The target was the large ribosomal subunit protein uL29 from the TACK group of archaea: MPLVRLSELREMDRKSLEDKLLELKRELFRVRVQKAVSGQLDNPSVEKELRKSIARVLTVMRERGYIKPRRRL

The starting binder was an antibody Fv: VH: EVKLVESGGGLVAPGGSLKLSCAASGFNFKNSAMSWVRQTPEKRLEWVAYIFGFINLTYYPDTVKGRFTISRDNAKNTLYLQMSSLKSEDTAIYYCIRIGTSDSYWGQGTTLTVSS VL: DVLMTQTPLSLPVSLGDQASISCRSSQTLIYDPELANFEWYLQKPGQSPKLLIYRISNRASGVPDRFSGSGSGTDFTLKISRVEAEDLGVYYCFQDHFTQFTFGGGTKLEIK

Predicted starting complex, target first:
């Protein structure tokens, strides 16, 4: 199961999406701090799943014009 | 309106077990991070368990690690705290908490007393 | 391992006074609008704690503007510009910046 489904995100209003993005970023920070302190995570895939979840939230926010399109190289 | 109602507290002998429940309504439960915090008779607040809203990512302080288990049933909008090997220092009011980025809602608490 | 040390433990005031409560963390919290997980709670007599300030300086909904939070690094302060009777109770600082979430020991605001 993905951490966050696009269908669920697409039913959220702007404030809910902004709050979710912040929650995920904070959780990613906690995971990174734990990794830095202990040298490893109990579940190594958590950081990657959190990054994917953040990307999904950003995708929905960009689709709705809440944030600027990403720059591409 | 966010509503959190804890239940399951009571009197337990040392070494015993008890499971607390928290019925939640008024918000998207499955997407919300949740926590248990206890208040000791000395009025100190102590965090005892955290569960992230999207995955079974949980944190515990060393004081309860291995004895307490936080879990959730998203179909029933219910948060749980399974407690075992209870000690007198676990005596407290236990609060269920919905954690947000700009808000935080606490239930009214349920009292656990661990006494001979 | 993050200790949160509040001072004073008891703060007697007269109504209308300014009040200032300090909280010091044993580890530096990152100053960032998104990552600063530092909060103040008020527990009035007979009630559960309620969020007062989130992310260091943001008032929670319904919190009067006489409350202000500030700080960075290890040192954080809650100020009440004019204490009112409804402000009495125990104030707690809280951090969930790391995976060990901790409260300060509390500061009792009371009328002298």
């Amino acid at each position: 199961m993905p951490l966050v489904r696009l269908s669920e995100l697409r039913e959220m209003d702007r404030k809910s999406l902004e709050d979710k993005l912040l929650e995920l970023k904070r959780e990613l920070f906690r995971v990174r701090v734990q990794k830095a302190v202990s040298g490893q995570l109990d579940n190594p895939s958590v950081e990657k799943e959190l990054r994917k979840s953040i990307a999904r939230v950003l995708t929905v926010m960009r689709e709705r014009g809440y944030i600027k399109p990403r720059r591409r190289l | 309106e966010v509503k959190l109602v804890e239940s399951g507290g009571g009197l337990v002998a040392p070494g015993g077990s008890l499971k607390l429940s928290c019925a939640a309504s008024g918000f998207n439960f499955k997407n919300s991070a949740m926590s248990w915090v206890r208040q000791t008779p000395e009025k100190r607040l102590e965090w005892v368990a955290y569960i992230f809203g999207f995955i079974n990512l949980t944190y515990y302080p060393d004081t309860v690690k291995g004895r307490f288990t936080i879990s959730r049933d998203n179909a029933k909008n219910t948060l749980y705290l399974q407690m075992s090997s209870l000690k007198s220092e676990d005596t407290a009011i236990y609060y269920c908490i919905r954690i947000g980025t700009s808000d935080s809602y606490w239930g009214q608490g349920t009292t656990l007393t661990v006494s001979s | 391992d993050v200790l949160m040390t509040q001072t004073p433990l008891s703060l007697p005031v007269s109504l209308g006074d300014q009040a200032s409560i300090s909280c010091r963390s044993s580890q530096t919290l990152i100053y960032d609008p998104e990552l600063a997980n530092f909060e103040w709670y008020l527990q009035k007599p007979g009630q559960s704690p309620k969020l007062l300030i989130y992310r260091i300086s943001n008032r929670a909904s319904g919190v009067p503007d006489r409350f202000s939070g500030s700080g960075s690094g290890t040192d954080f302060t809650l100020k009440i510009s004019r204490v009112e009777a409804e402000d009495l109770g125990v104030y707690y600082c809280f951090q969930d910046h790391f995976t060990q979430f901790t409260f300060g020991g509390g500061t009792k605001l009371e009328i002298k």

The site lay mainly along a target helix, where charged residues (Asp19, Lys20, Glu23, Arg26, Glu27, Arg30) mingled with hydrophobic ones (Leu22, Leu24, Phe29, Val33), and it extended to the N-terminal loop and Glu8. Binder residues are marked HC or LC for heavy or light chain, unmarked residues belong to the target, and numbering is sequential along each chain. Every structure and outcome here was computed, and nothing was measured.

The first trial put glycine in place of LC Leu35, which rested against Lys25, Arg26 and Phe29. Predicted binding was about the same, so the starting design remained the current lead. Glycine only grazed Arg26, but new contacts elsewhere, including LC Phe98 against Phe29, may have compensated.

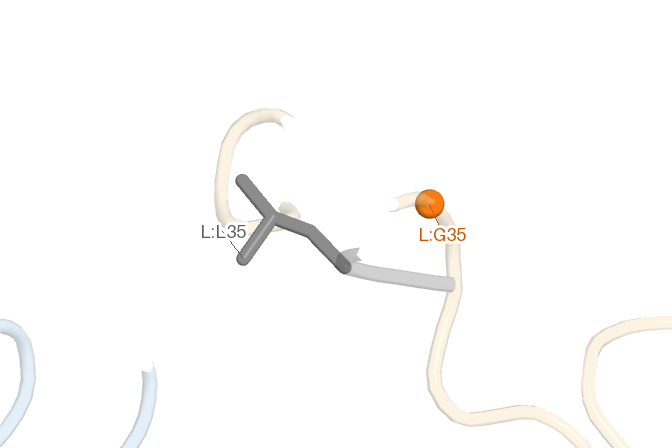
Glycine in place of LC Leu35, with the old side chain gray and the new residue orange; target residues, blue in close-ups, are too distant to be drawn here. Here and below, any dashes link polar atoms that lie close in one sampled model; the text follows the consensus of the predictions, so the two can differ.

Trial 2 put histidine in place of HC Tyr50, aspartate in place of HC Phe52, lysine in place of HC Leu57 and tyrosine in place of LC Phe101. The old residues had covered Leu24, Glu27, Arg30 and Val46. The modelled interaction held roughly steady. Histidine lost the tyrosine's hydrogen bonds to Glu27 and Arg30, and aspartate brought a like charge near Glu27, costs perhaps offset by the lysine's salt bridge to Asp42.

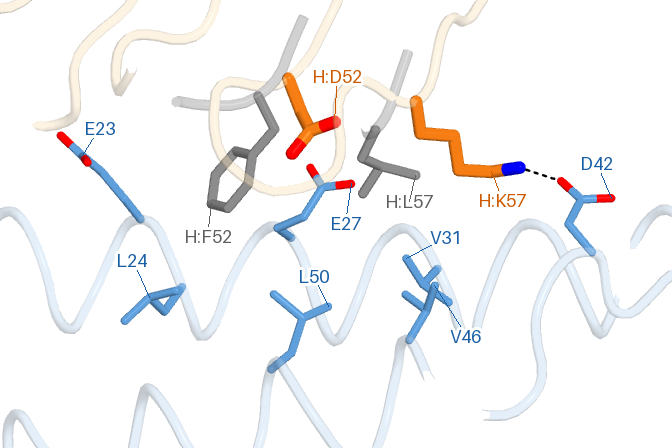
Aspartate in place of HC Phe52 and lysine in place of HC Leu57, with Leu24, Glu27, Asp42 and Val46.

Trial 3 combined arginine in place of HC Asn31, leucine in place of HC Phe52, and glutamine in place of both LC Glu34 and LC Thr99. The phenylalanine had lain against Leu24 and Glu27, while the others made hydrogen bonds to Lys20, Arg26 and Gln34, respectively. This variant was predicted to bind far worse. It could not be placed reliably on the target, so contacts cannot identify the cause.

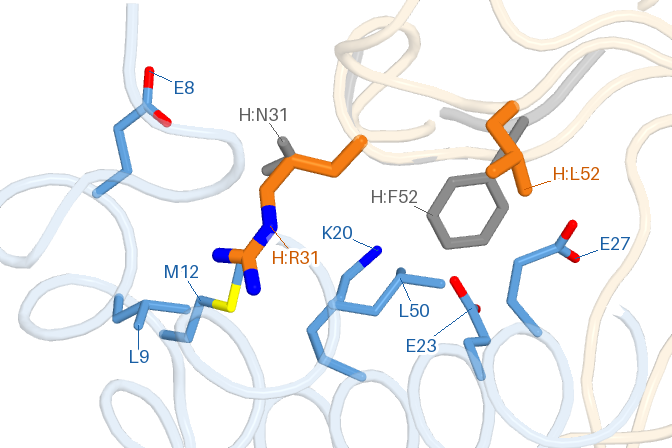
Arginine in place of HC Asn31 and leucine in place of HC Phe52, overlaid on the earlier pose near Glu8, Lys20 and Glu27.

Trial 4 introduced aspartate in place of HC Phe54, valine in place of LC Ile30, threonine in place of LC Ala36 and glutamate in place of LC Thr99. The phenylalanine had touched Val4, Lys20 and Leu24, and the others lay along Arg26, Phe29, Arg30 and Gln34. Predicted binding hardly moved. Hydrophobic packing was lost, possibly balanced by new hydrogen bonds, including a backbone one between LC Thr36 and Arg26.

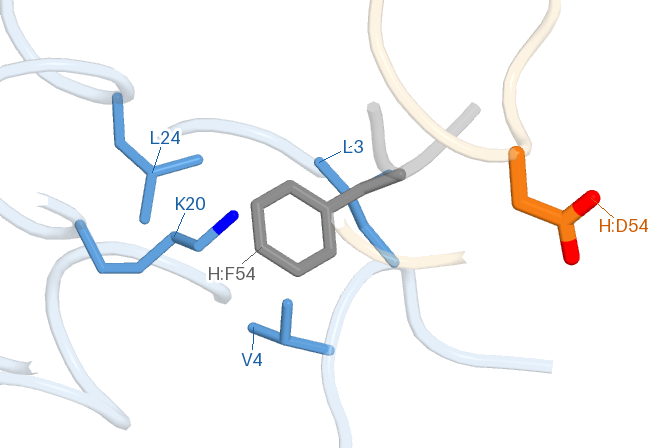
Aspartate in place of HC Phe54, with Leu3, Val4, Lys20 and Leu24.

Trial 5 put phenylalanine in place of both HC Tyr50 and LC Leu35, leucine in place of HC Phe54 and arginine in place of LC His97. The old contacts included Glu27, Arg30 and Leu24 for the HC pair and Phe29 for the LC pair. The modelled interaction got weaker. No dependable pose emerged, leaving the cause unresolved.

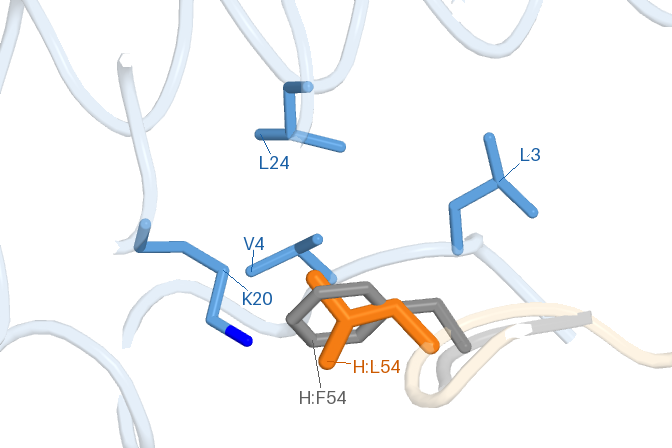
Leucine in place of HC Phe54, overlaid on the earlier pose beside Leu3, Val4, Lys20 and Leu24.

Trial 6 used phenylalanine in place of HC Tyr50, serine in place of HC Tyr59, methionine in place of LC Leu35 and valine in place of LC Thr99. Both tyrosines had hydrogen-bonded to Glu27 and the threonine to Gln34, while the leucine covered Lys25, Arg26 and Phe29. The prediction was essentially unchanged. Methionine kept the leucine's contacts, and in a shifted pose Glu27 found backbone hydrogen bonds at HC Gly53 and HC Phe54, plausibly replacing those of the lost hydroxyls.

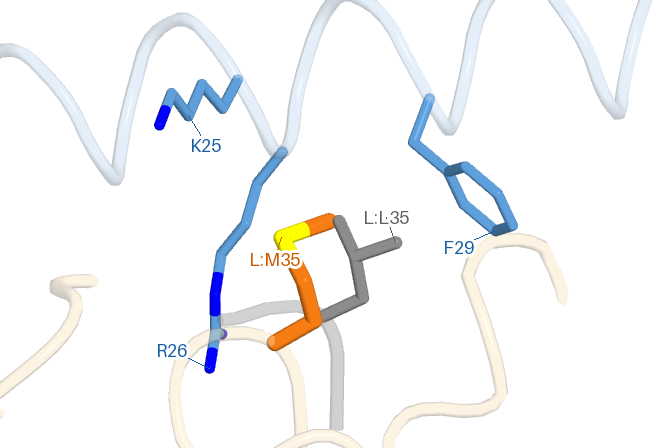
Methionine in place of LC Leu35, with Lys25, Arg26 and Phe29.

Trial 7 made a single mutation, alanine in place of LC Phe98, which had leaned on Val33. The design was predicted to bind better and became the current lead. Alanine nestled against Phe29, Arg30 and Val33 and gained a backbone hydrogen bond to Arg30. Removing the bulky ring probably let the loop settle closer, so a smaller residue touched more of the target.

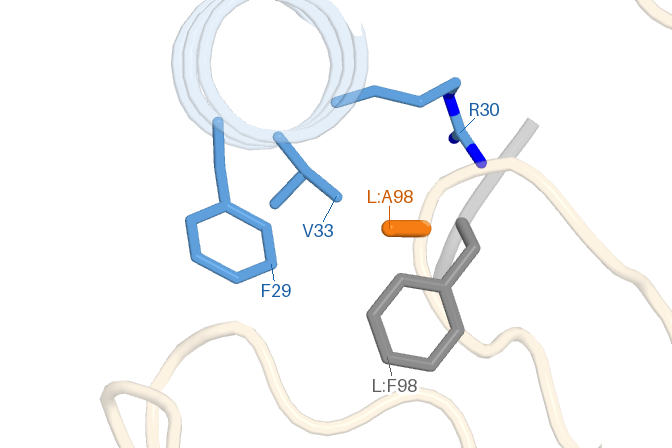
Alanine in place of LC Phe98, with Phe29, Arg30 and Val33.

Trial 8 put tyrosine in place of HC Lys30, leucine in place of HC Ser102 and serine in place of LC Arg55. The lysine had formed a salt bridge with Glu8, the serine had bonded to Lys15, and the arginine had touched Leu22 near the like-charged Arg26. Predicted binding worsened. All three replacements found partners: tyrosine at Met1 and Arg5, leucine at Lys15 and Asp19, and serine at Arg26. Losing the salt bridge or the Leu22 contact may have outweighed these gains.

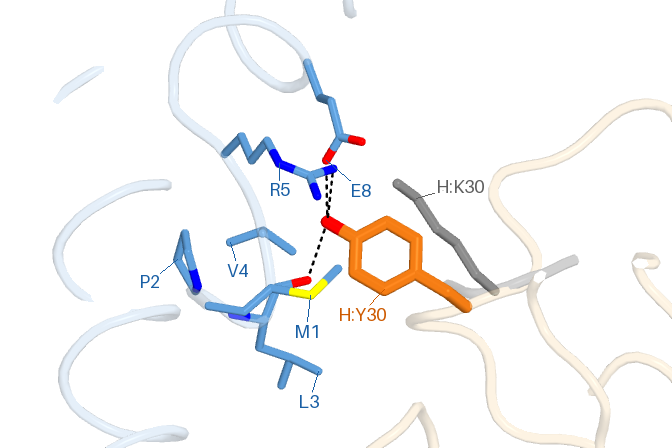
Tyrosine in place of HC Lys30, with Met1, Arg5 and Glu8.

Trial 9 tested isoleucine in place of LC Thr99, which in the current lead only brushed Arg30 and Gln34. The modelled interaction weakened. Isoleucine packed against both, but LC Ala36 lost its backbone hydrogen bond to Arg26 and LC Ala98 lost contact with Phe29. In this setting, the larger side chain may have unsettled the nearby loops.

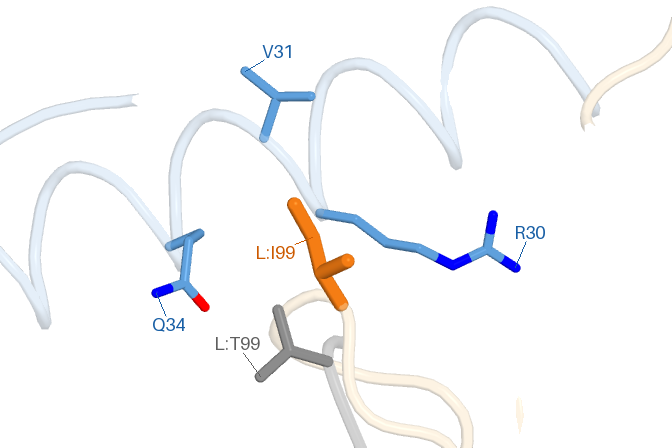
Isoleucine in place of LC Thr99, with Arg30, Val31 and Gln34.

Trial 10 brought arginine in place of HC Lys30, valine in place of HC Ala33 and threonine in place of HC Phe54. The lysine had paired with Glu8, whereas the alanine skimmed Glu23 and the phenylalanine by now scarcely reached Leu3. The modelled interaction got stronger, and all three mutations were carried forward. Arginine kept the salt bridge and bonded to the backbone of Pro2, despite lying against positive Arg5. Valine packed against Glu23, and threonine stayed peripheral. Longer reach and better filling are plausible reasons, though neither was isolated.

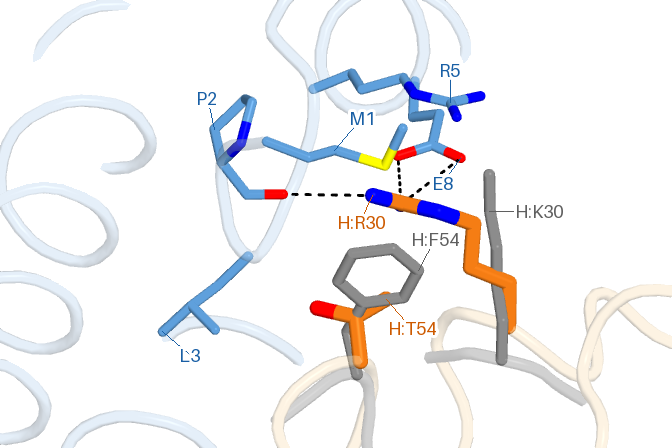
Arginine in place of HC Lys30 and threonine in place of HC Phe54, with Pro2, Leu3, Arg5 and Glu8.

Trial 11 put tyrosine in place of HC Gly53, which had no consistent contact with the target. The variant was predicted to bind better and took over as the current lead. Tyrosine lay against Leu3, Glu23 and Leu24 and hydrogen-bonded to Lys20 and Glu23. It apparently filled vacant space whose mixed lining suited an aromatic ring with a polar tip.

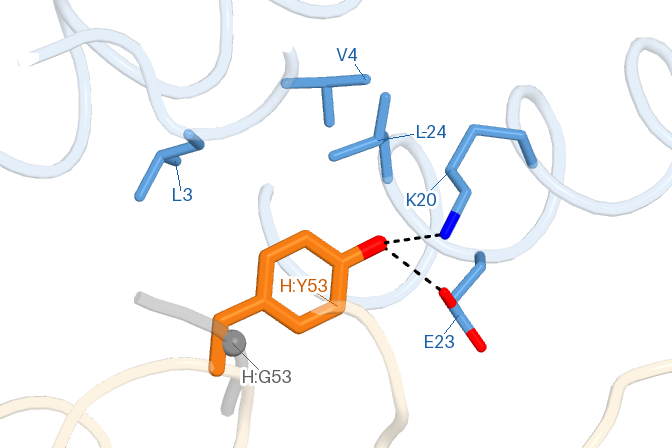
Tyrosine in place of HC Gly53, with Leu3, Lys20, Glu23 and Leu24.

Trial 12 set isoleucine in place of that HC Tyr53, leucine in place of HC Thr54, arginine in place of HC Leu57 and aspartate in place of HC Ser102. The threonine had grazed Leu3, the leucine had touched Glu27 and Val46, and the serine had bonded to Lys15 and Asp19. The design was predicted to bind worse. Salt bridges formed to Glu27 and Lys15, but isoleucine retained only the Leu3 contact and aspartate sat near negative Asp19. Either cost could have contributed.

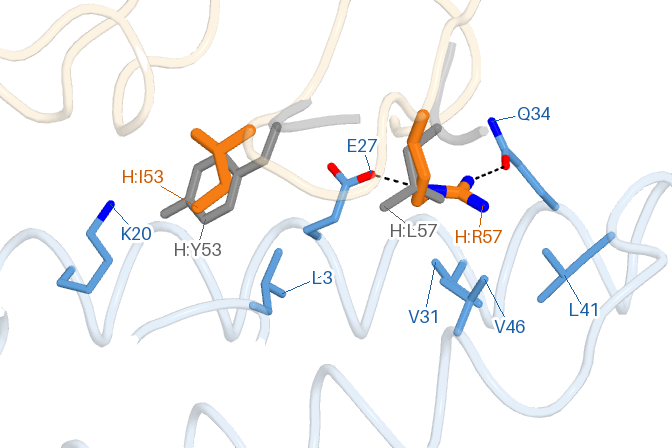
Isoleucine in place of HC Tyr53 and arginine in place of HC Leu57, with Leu3, Glu27, Gln34 and Val46.

Trial 13 put arginine in place of HC Tyr50, tyrosine in place of HC Thr101 and glutamine in place of LC Leu35. Besides packing along the helix, these had hydrogen-bonded to Glu27 and Arg30, to Asp19, and to Arg26, respectively. The modelled interaction became weaker. The new tyrosine covered Asp19, Leu22 and Arg26, but arginine faced the like charge of Arg30 and glutamine hardly met Arg26 or Phe29. Repulsion and lost packing were likely contributors.

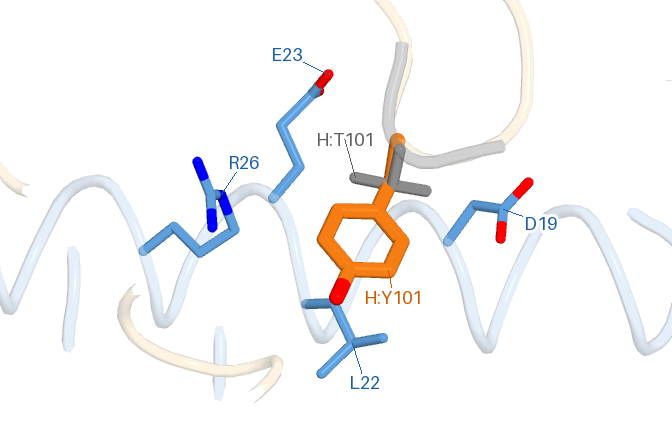
Tyrosine in place of HC Thr101, with Asp19, Leu22, Glu23 and Arg26.

Trial 14 combined leucine in place of HC Thr54, isoleucine in place of HC Thr101, aspartate in place of LC Glu34 and valine in place of LC Ala36. HC Thr101 had engaged Asp19, Leu22 and Glu23, the alanine had bonded to Arg26, and the others made only glancing contact. Predicted binding stayed level, and the current lead stood. Added packing on Leu3, Leu22, Arg26 and Val46 was perhaps cancelled by contacts lost at LC Leu35 and LC Thr99.

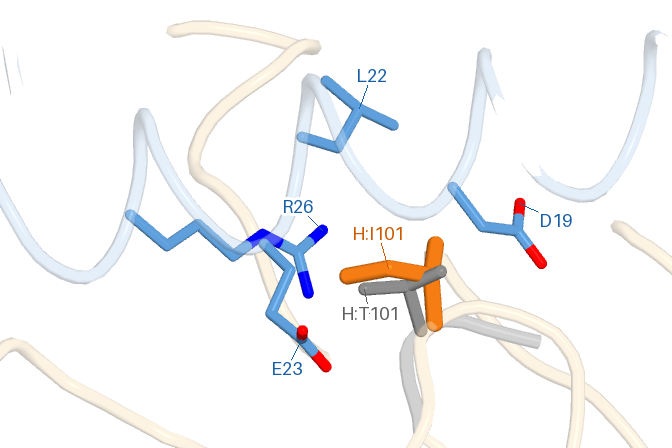
Isoleucine in place of HC Thr101, with Asp19, Leu22, Glu23 and Arg26.

Trial 15 again tested isoleucine in place of LC Thr99, which now rested on Val33. The modelled interaction was about as strong as before, and the mutation was not kept. Isoleucine spanned Val33, Gln34 and Val37 without disturbing other contacts, which may explain why the earlier penalty disappeared.

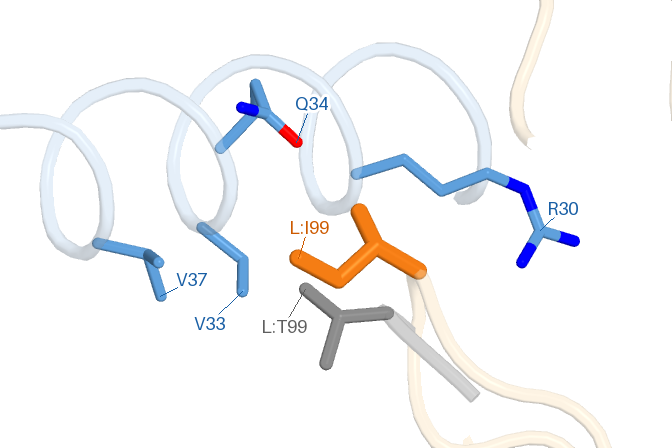
Isoleucine in place of LC Thr99, with Val33, Gln34 and Val37.

Trial 16 put threonine in place of HC Asn31, asparagine in place of HC Ile55, valine in place of HC Thr101 and isoleucine in place of LC Thr99. HC Asn31 had bonded to Leu3 and Lys20, HC Ile55 lacked a stable partner, HC Thr101 had bonded to Asp19, and LC Thr99 had touched Val33. The variant was predicted to bind better and became the current lead. Threonine kept the Lys20 bond, asparagine stayed free, valine packed against Asp19, Leu22 and Glu23, and isoleucine again reached Val37. HC Arg30 also gained a hydrogen bond to the backbone of Leu3. Since the isoleucine alone had been neutral, the gain presumably required at least one of the other mutations.

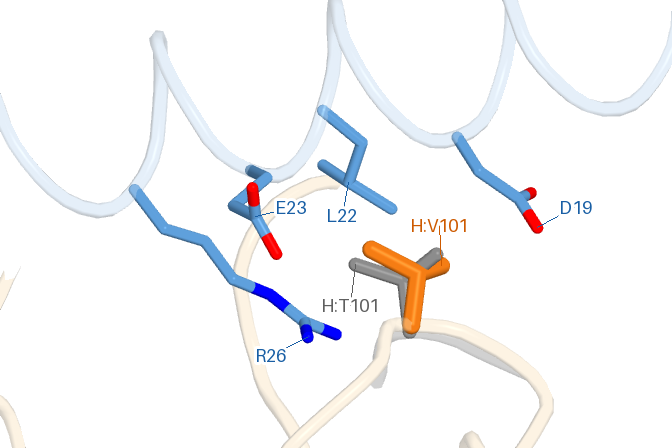
Valine in place of HC Thr101, with Asp19, Leu22, Glu23 and Arg26.

That design was the best overall, with a confidently modelled interface, and was predicted to bind far better than the start. It carried HC Arg30, HC Thr31, HC Val33, HC Tyr53, HC Thr54, HC Asn55, HC Val101, LC Ala98 and LC Ile99: VH: EVKLVESGGGLVAPGGSLKLSCAASGFNFRTSVMSWVRQTPEKRLEWVAYIFYTNNLTYYPDTVKGRFTISRDNAKNTLYLQMSSLKSEDTAIYYCIRIGVSDSYWGQGTTLTVSS VL: DVLMTQTPLSLPVSLGDQASISCRSSQTLIYDPELANFEWYLQKPGQSPKLLIYRISNRASGVPDRFSGSGSGTDFTLKISRVEAEDLGVYYCFQDHAIQFTFGGGTKLEIK

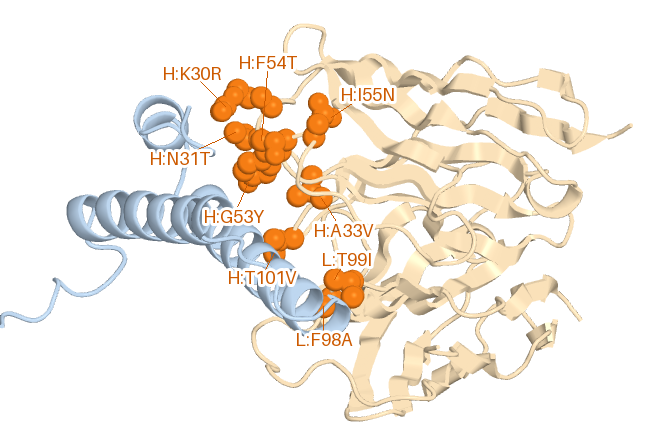
The final complex, with the target pale blue, the binder pale orange and the side chains that differ from the start as orange spheres.

For this target, the predictions most clearly favored a small residue at LC 98, against Phe29, Arg30 and Val33, and tyrosine at HC 53, beside Leu3, Lys20 and Glu23. Grouped mutations gave less direct support to a long positive side chain at HC 30 for Glu8, and to compact hydrophobic ones at HC 33 and HC 101 around Glu23. Aromatics at HC 50, HC 52 and HC 59 surrounded Glu27, LC Asp96 paired with Arg30, and LC Leu35 covered Phe29, although several of these tolerated replacement. HC 54 was permissive, while isoleucine at LC 99 depended on context. The predictions tended to disfavor designs that gave up the Glu8 salt bridge, removed HC Tyr53, or added like charges beside Arg30 or Asp19, even when they gained contacts elsewhere.